A nanobody against ribulose-phosphate 3-epimerase, change by change

A lysine on one strand of bacterial ribulose-phosphate 3-epimerase sat amid the site this nanobody covered, with the binder's CDR3 loop hydrogen bonding to it through backbone atoms. Nearby, a target helix ended in a lysine, a glutamate and a phenylalanine, followed by a glycine. All structures and binding effects described here were computed, and none was measured.

Target sequence: MLNSKILIAPSILSADFSDLKNEIKKVEDAGADWIHVDVMDGSFVPNITIGAPVVKCIRKITKLPLDVHLMIVDPDKHIKDFASAGADIITVHAEACKHLQRTLALIKEFGCKAGVSFNPHTPVDLLKYVLEIVDLVLLMTVNPGFGGQTFISSVVPKISEVKKMFQDANLTEKYIEVDGGINTNTAPIVRSAGANVLVAGNAIYGLKTQSEIQQTINKMKA

Starting nanobody: QVQLQESGGGLVQPGGSLRLSCAASGSIFEIYSMGWYRQVPGKERELVATIADSGTTYFADSARGRFTISRGNAKNTVYLQMNNLKPEDTAVYYCWSVPSSPHEFRTWGQGTQVTVSS

Modelled complex:
Amino acid sequence: MLNSKILIAPSILSADFSDLKNEIKKVEDAGADWIHVDVMDGSFVPNITIGAPVVKCIRKITKLPLDVHLMIVDPDKHIKDFASAGADIITVHAEACKHLQRTLALIKEFGCKAGVSFNPHTPVDLLKYVLEIVDLVLLMTVNPGFGGQTFISSVVPKISEVKKMFQDANLTEKYIEVDGGINTNTAPIVRSAGANVLVAGNAIYGLKTQSEIQQTINKMKA
Amino acid sequence: QVQLQESGGGLVQPGGSLRLSCAASGSIFEIYSMGWYRQVPGKERELVATIADSGTTYFADSARGRFTISRGNAKNTVYLQMNNLKPEDTAVYYCWSVPSSPHEFRTWGQGTQVTVSS
Repeated sequence: MLNSKILIAPSILSADFSDLKNEIKKVEDAGADWIHVDVMDGSFVPNITIGAPVVKCIRKITKLPLDVHLMIVDPDKHIKDFASAGADIITVHAEACKHLQRTLALIKEFGCKAGVSFNPHTPVDLLKYVLEIVDLVLLMTVNPGFGGQTFISSVVPKISEVKKMFQDANLTEKYIEVDGGINTNTAPIVRSAGANVLVAGNAIYGLKTQSEIQQTINKMKA
Repeated sequence: QVQLQESGGGLVQPGGSLRLSCAASGSIFEIYSMGWYRQVPGKERELVATIADSGTTYFADSARGRFTISRGNAKNTVYLQMNNLKPEDTAVYYCWSVPSSPHEFRTWGQGTQVTVSS
């Protein structure tokens, strides 16, 4: 039986980095469930963003789960630092892992929930060999590296494929996360396909007031 | 809810030994890994050691060779044996655990003070 509760994880990539304390409190007070942290190294993706020192600062600001998404090469080298910084979930890209099962085990050994992410073009077939150890599957609905991109609807069947894999294996407590172009228009589509964690950047941080943010969060959960 | 209870802290002279214990209770889920962090006032937390259900361990460079970590037979208790203690080991030591369930995040104990001074 799948987890039916929908979680909203605002991506601070879209926040004002000069004022992270207020930006995080604003979404927390508006009812956000997780804080999504996009880590980019300039090699796996074109941009460089946030490292473990920034995660340490964020940890002091909020008690919400920190959903750390590593868009980096050689992620094994960095897992300890992000876990020590206070990450609750560490998600690595399948495309960046030579030994995915070992990497997922390493994440869990350092006390974090283990996630694996797939770029839009990457098939999810390899998931069948790590279904039990993984806590979360993140399906990118844009190509990673930049905020503000348009949702890639051809990923939607992949969401349903992952849901079926978990159902068939009787692993109904796992998370299916989506990131990229998620807003009040695309949220119903991904929820219907089986996603239960929705990452939203500009759809949340582009709004002016806490009340508008709360209303948008509630609508995306509907 | 997992609840963690530490014990075994105290005052010890340089070169001495302490054994910290931590017991997890209240969980209906298997615990995947347990471990220890420490924090010196005014400084950031430092990971000290971890142990997984499989028996796989990790030690920070500052602890390797001097500390050992083990789990009790019931696997809901973790021990940190600290030998050849130095003044820089003075800190509050926090136990942590993470259940196997995806919905249960890492939890922390209240901490136990270790003081190494002459």

Residues are numbered sequentially along each chain, without an antibody numbering scheme. In the starting model, the binder's CDR3 ran past that lysine, target K113, while CDR1, CDR2 and part of the framework gathered around target K108, E109 and F110. A script chose the changes, and each variant was compared with the parent sequence, meaning the best design up to that point.

Variant 1. With R106Q in place, the binder appeared in the model to underperform the parent sequence by a wide margin. R106, in CDR3, had hydrogen bonded to the backbone of target A83, A87 and F110 and rested against G111. With glutamine, the complex could not be modelled reliably. Arginine's long side chain ends in a charged group that can donate to several carbonyls at once, and a shorter, neutral amide probably could not span them.

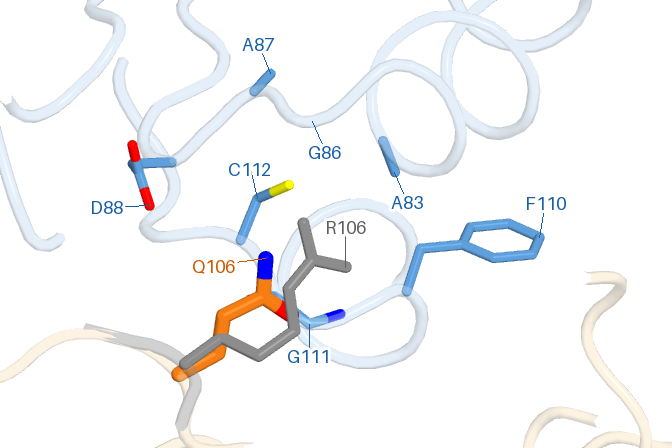
R106Q near target A83, A87, F110 and G111, with the old side chain in gray, the new one in orange and the target's residues in blue. In every panel, a dashed line is a polar contact in that particular model; the text follows the consensus of the predictions, so the two can differ.

Variant 2. S101H against the parent sequence gave the predicted advantage to the variant. This CDR3 position kept its backbone hydrogen bond to target K113, and the histidine ring added contact with target E173, which serine had not reached. That seems to have outweighed small losses next door, where binder P102 left target Y175 and binder H103 lost its hydrogen bond to the same tyrosine. S101H was carried forward.

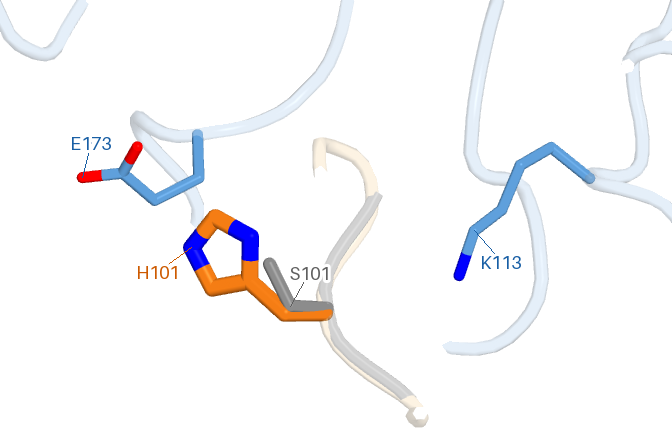
S101H beside target K113 and E173.

Variant 3. Given Y32F and F105L together, the binder was expected to bind far worse. Y32, in CDR1, had leaned on target K108, while F105, in CDR3, had lain against target W34, P65, D88, I89 and K113. One change removed a hydroxyl, and the other put a smaller side chain on a largely nonpolar patch. No dependable binding geometry emerged, so the loss could not be assigned to either.

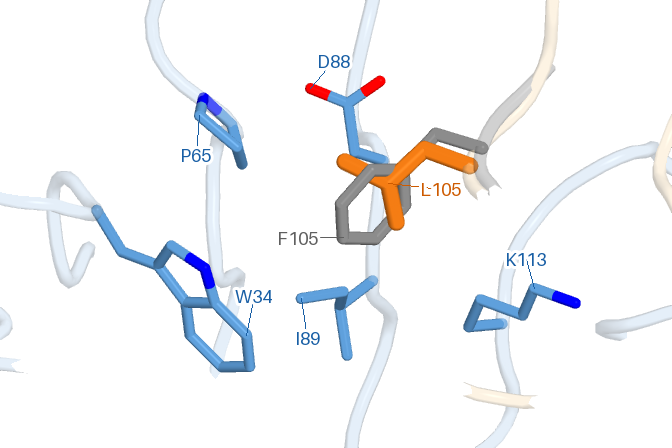
F105L among target W34, P65, D88, I89 and K113.

Variant 4. Under P99W and H103W, the predicted affinity fell steeply. Both sit in CDR3, where P99 had made a backbone hydrogen bond to target K113, and H103 had bonded to the backbone of E173 and touched Y175. The variant's placement on the target was uncertain. Losing proline's rigidity may have reshaped the loop, or the bulky tryptophans may have lacked room, but the pair left that unresolved.

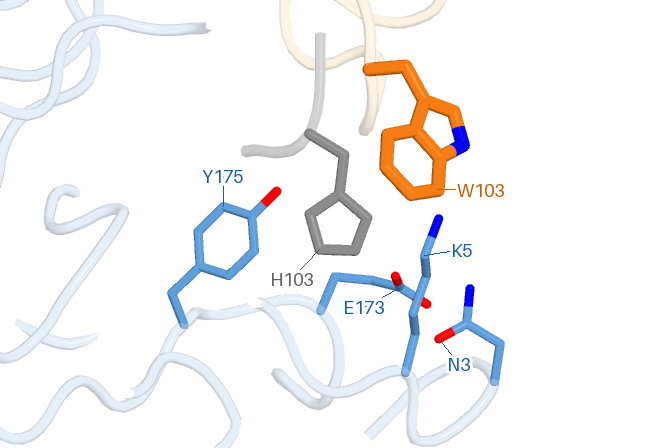
H103W near target N3, E173 and Y175, with the variant laid onto the earlier design's pose.

Variant 5. The model said S33G and R106G greatly weakened the interface. In the current parent sequence, S33 of CDR1 sat against target E109 and hydrogen bonded to its backbone. Glycine removed that side chain along with the arginine that had reached target A83, A87 and F110, and no trustworthy complex resulted. Given variant 1, losing R106 could have been enough, so this said little about S33G alone.

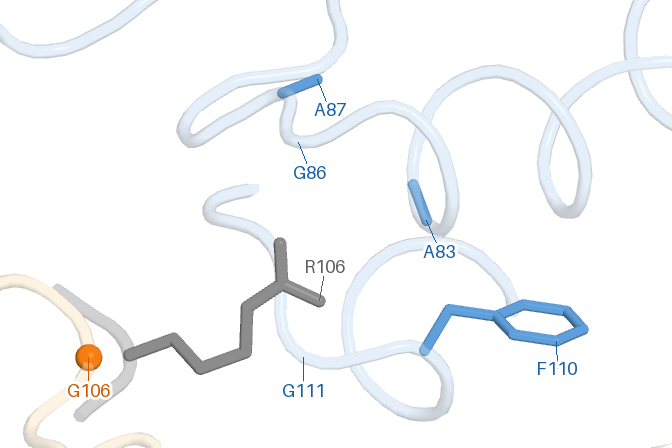
R106G near target A83, A87, F110 and G111.

Variant 6. Predicted binding after H101T was weaker. Threonine preserved the backbone hydrogen bond to target K113 but lost the contact with E173, while binder P102 returned to target Y175. This largely reversed variant 2. Serine and threonine both fell short of histidine, suggesting that the position benefited from a side chain long enough to meet E173.

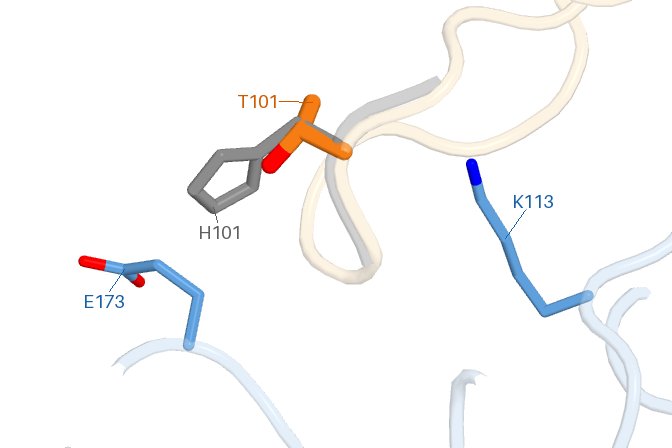
H101T beside target K113 and E173.

Variant 7. With S33N in place, the binder was predicted to fall far behind the parent sequence. Asparagine hydrogen bonded to the backbone of both target K108 and E109, where serine had bonded only to E109. However, it no longer nestled against E109, and binder T56 lost its contact there too. The larger side chain may have disturbed a close fit, although these shifts hardly explain so large a drop.

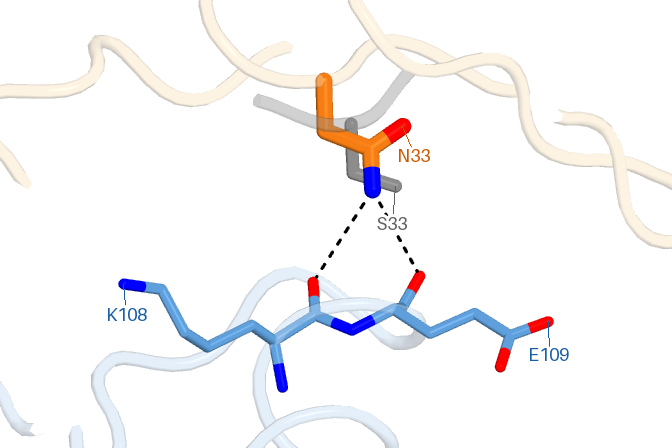
S33N next to target K108 and E109.

Variant 8. R106Q, this time against the parent sequence carrying H101, gave a large predicted advantage to the parent. Once again the model could not settle the binder on the target without the arginine that had bonded to the backbone of A83, A87 and F110. The gain at position 101 evidently did not compensate.

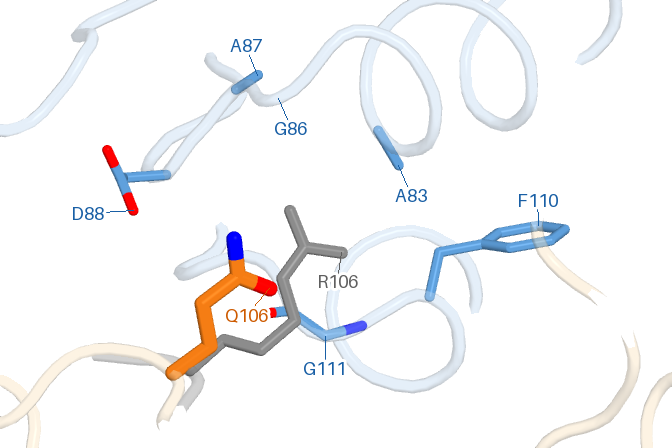
R106Q near target A83, A87, D88, F110 and G111.

Variant 9. Given Y58H and F105L, the binder was expected to bind about as well as before. In CDR2, Y58 had lain against target K80 and F110; histidine kept F110, gave up K80 and gained a hydrogen bond to E109. L105 retained target P65 and D88 but lost W34, I89 and K113, and binder P102 slipped off E173. A gain and a loss may have cancelled, or both changes may have been nearly neutral. Leucine was at least tolerable here, which cast some suspicion on Y32F, or on the particular pairing, in variant 3. The parent sequence stayed.

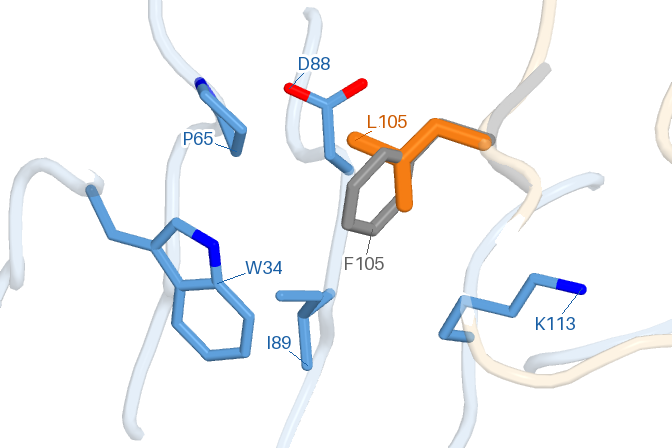
F105L with target W34, P65, D88, I89 and K113.

Variant 10. Under Y58H and V98L, the predicted affinity moved upward. H58 again traded target K80 for a hydrogen bond to E109. In CDR3, V98 had touched only target G111, whereas the longer leucine also reached K108, C112 and K113, plausibly finding nonpolar surface on the lysines' hydrocarbon stems. Binder S33 shifted its hydrogen bond from the backbone of E109 to that of K108. Neither change was tested alone, so the credit belonged to the pair, and both were carried forward.

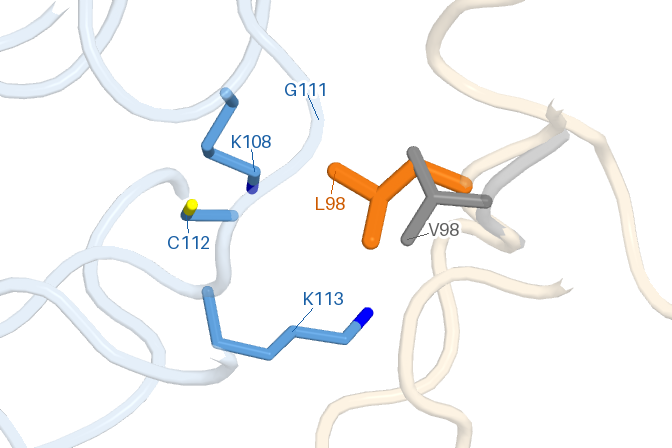
V98L against target K108, G111, C112 and K113.

Variant 11. The model said P102A and H103G left the strength of the interface about the same. In CDR3, alanine kept proline's contacts with target D135, E173 and K174. Glycine gave up histidine's hydrogen bonds to target N3 and the E173 backbone, and only grazed E173 and Y175. Binder R106 picked up a hydrogen bond to the backbone of target G111. With no clear gain, neither change was kept.

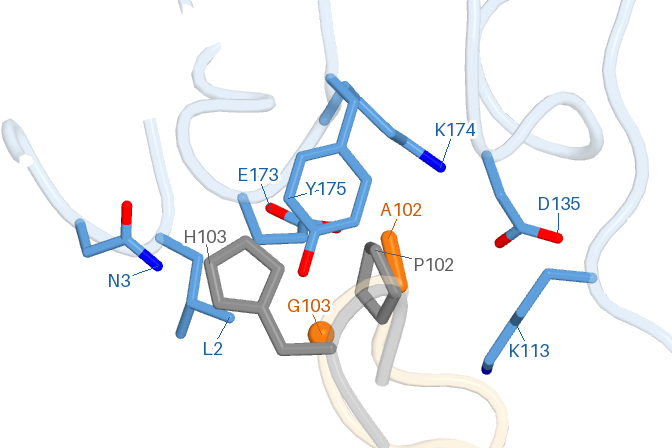
P102A and H103G near target N3, D135, E173, K174 and Y175.

Variant 12. Predicted binding after P102A alone was essentially unchanged. Alanine again met target D135, E173 and K174, so a small side chain seemed sufficient, and the loop apparently did not need proline's ring at this position. The parent sequence kept P102.

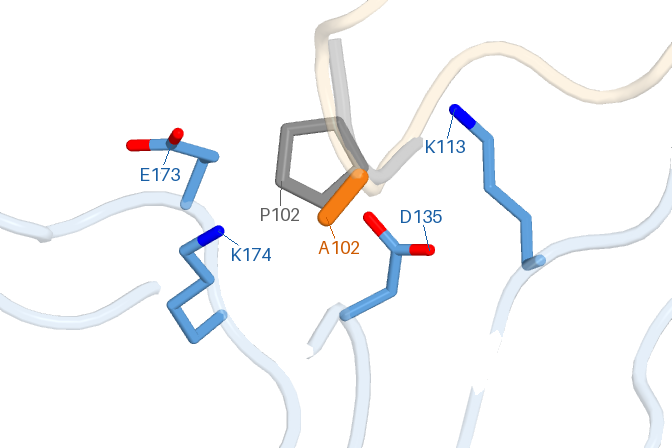
P102A beside target D135, E173 and K174.

Variant 13. With H103G alone, the binder appeared in the model to match the parent sequence. The hydrogen bonds to target N3 and E173 disappeared, leaving only a faint touch on Y175. Those bonds may have added little over what the same groups could make with water. A well-connected residue thus proved dispensable in the prediction, though H103 stayed.

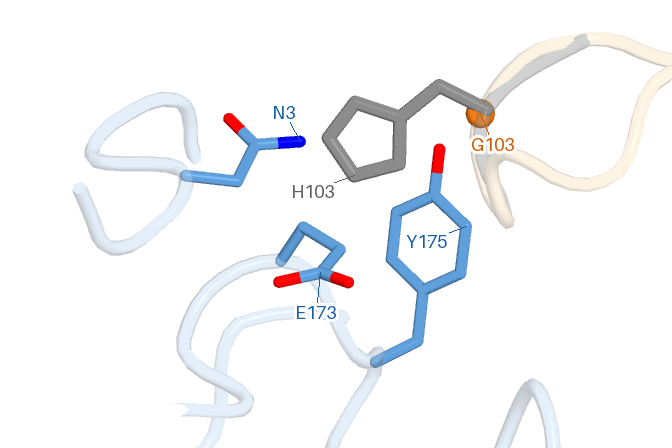
H103G near target N3, E173 and Y175.

Variant 14. S33D against the parent sequence strongly favored the parent in predicted binding. Serine had bonded to the backbone of target K108 and sat against E109, while aspartate only brushed K108. A carboxylate cannot donate to a backbone carbonyl, and it would also bring negative charge close to E109. The wider interface shifted as well: binder E44 lost its salt bridge to target K56, L47 left K80, and Y37 lost its hydrogen bond to S84. New hydrogen bonds from binder Y37, R45 and T50 did not make up the difference.

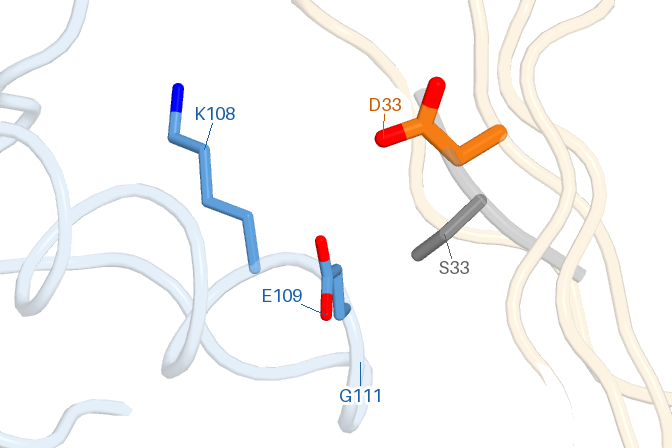
S33D near target K108, E109 and G111.

Variant 15. Given L98D, the binder was expected to bind much worse. Aspartate formed a salt bridge with target K113 and still touched G111, but lost leucine's contacts with K108 and C112. In the framework, binder Y37 moved its hydrogen bond from target S84 to the A83 backbone, and E44 gained a salt bridge to target K60. The new charge pairs apparently could not repay the lost nonpolar contact and the cost of partly burying a carboxylate.

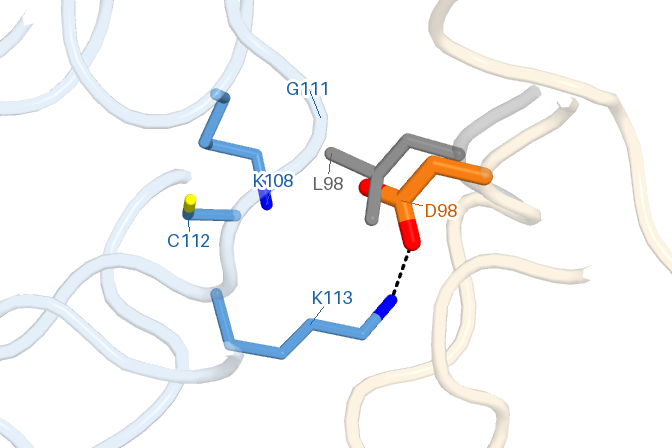
L98D among target K108, G111, C112 and K113.

The best design overall was variant 10, which carried Y58H, V98L and S101H. It was predicted to bind far better than the starting nanobody, and its interface was modelled with confidence.

Final nanobody: QVQLQESGGGLVQPGGSLRLSCAASGSIFEIYSMGWYRQVPGKERELVATIADSGTTHFADSARGRFTISRGNAKNTVYLQMNNLKPEDTAVYYCWSLPSHPHEFRTWGQGTQVTVSS

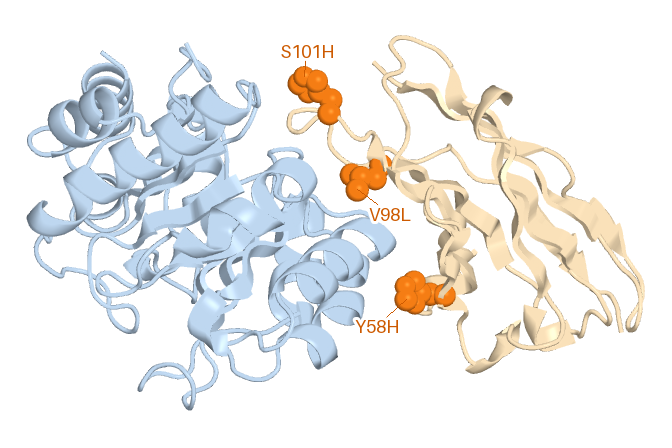
The whole final complex, with the target in pale blue, the binder in pale orange and the side chains that differ from the start as orange spheres.

For this target, the predictions favored an arginine at binder position 106, reaching the backbone of target A83, A87 and F110, and a small hydrogen bond donor, serine, at position 33 beside target K108 and E109. They preferred histidine to serine or threonine at 101, where it met target E173. They also favored the pairing of a nonpolar leucine at 98, spread from target K108 to K113, with a histidine at 58 bonded to target E109. Binder Y32, P99 and F105 were changed only in pairs, so keeping them is the cautious reading, while 102 and 103 tolerated smaller residues. The changes to avoid, by these predictions, were shortening R106, putting asparagine or aspartate at 33, and placing an acid at 98, however inviting the nearby lysines looked.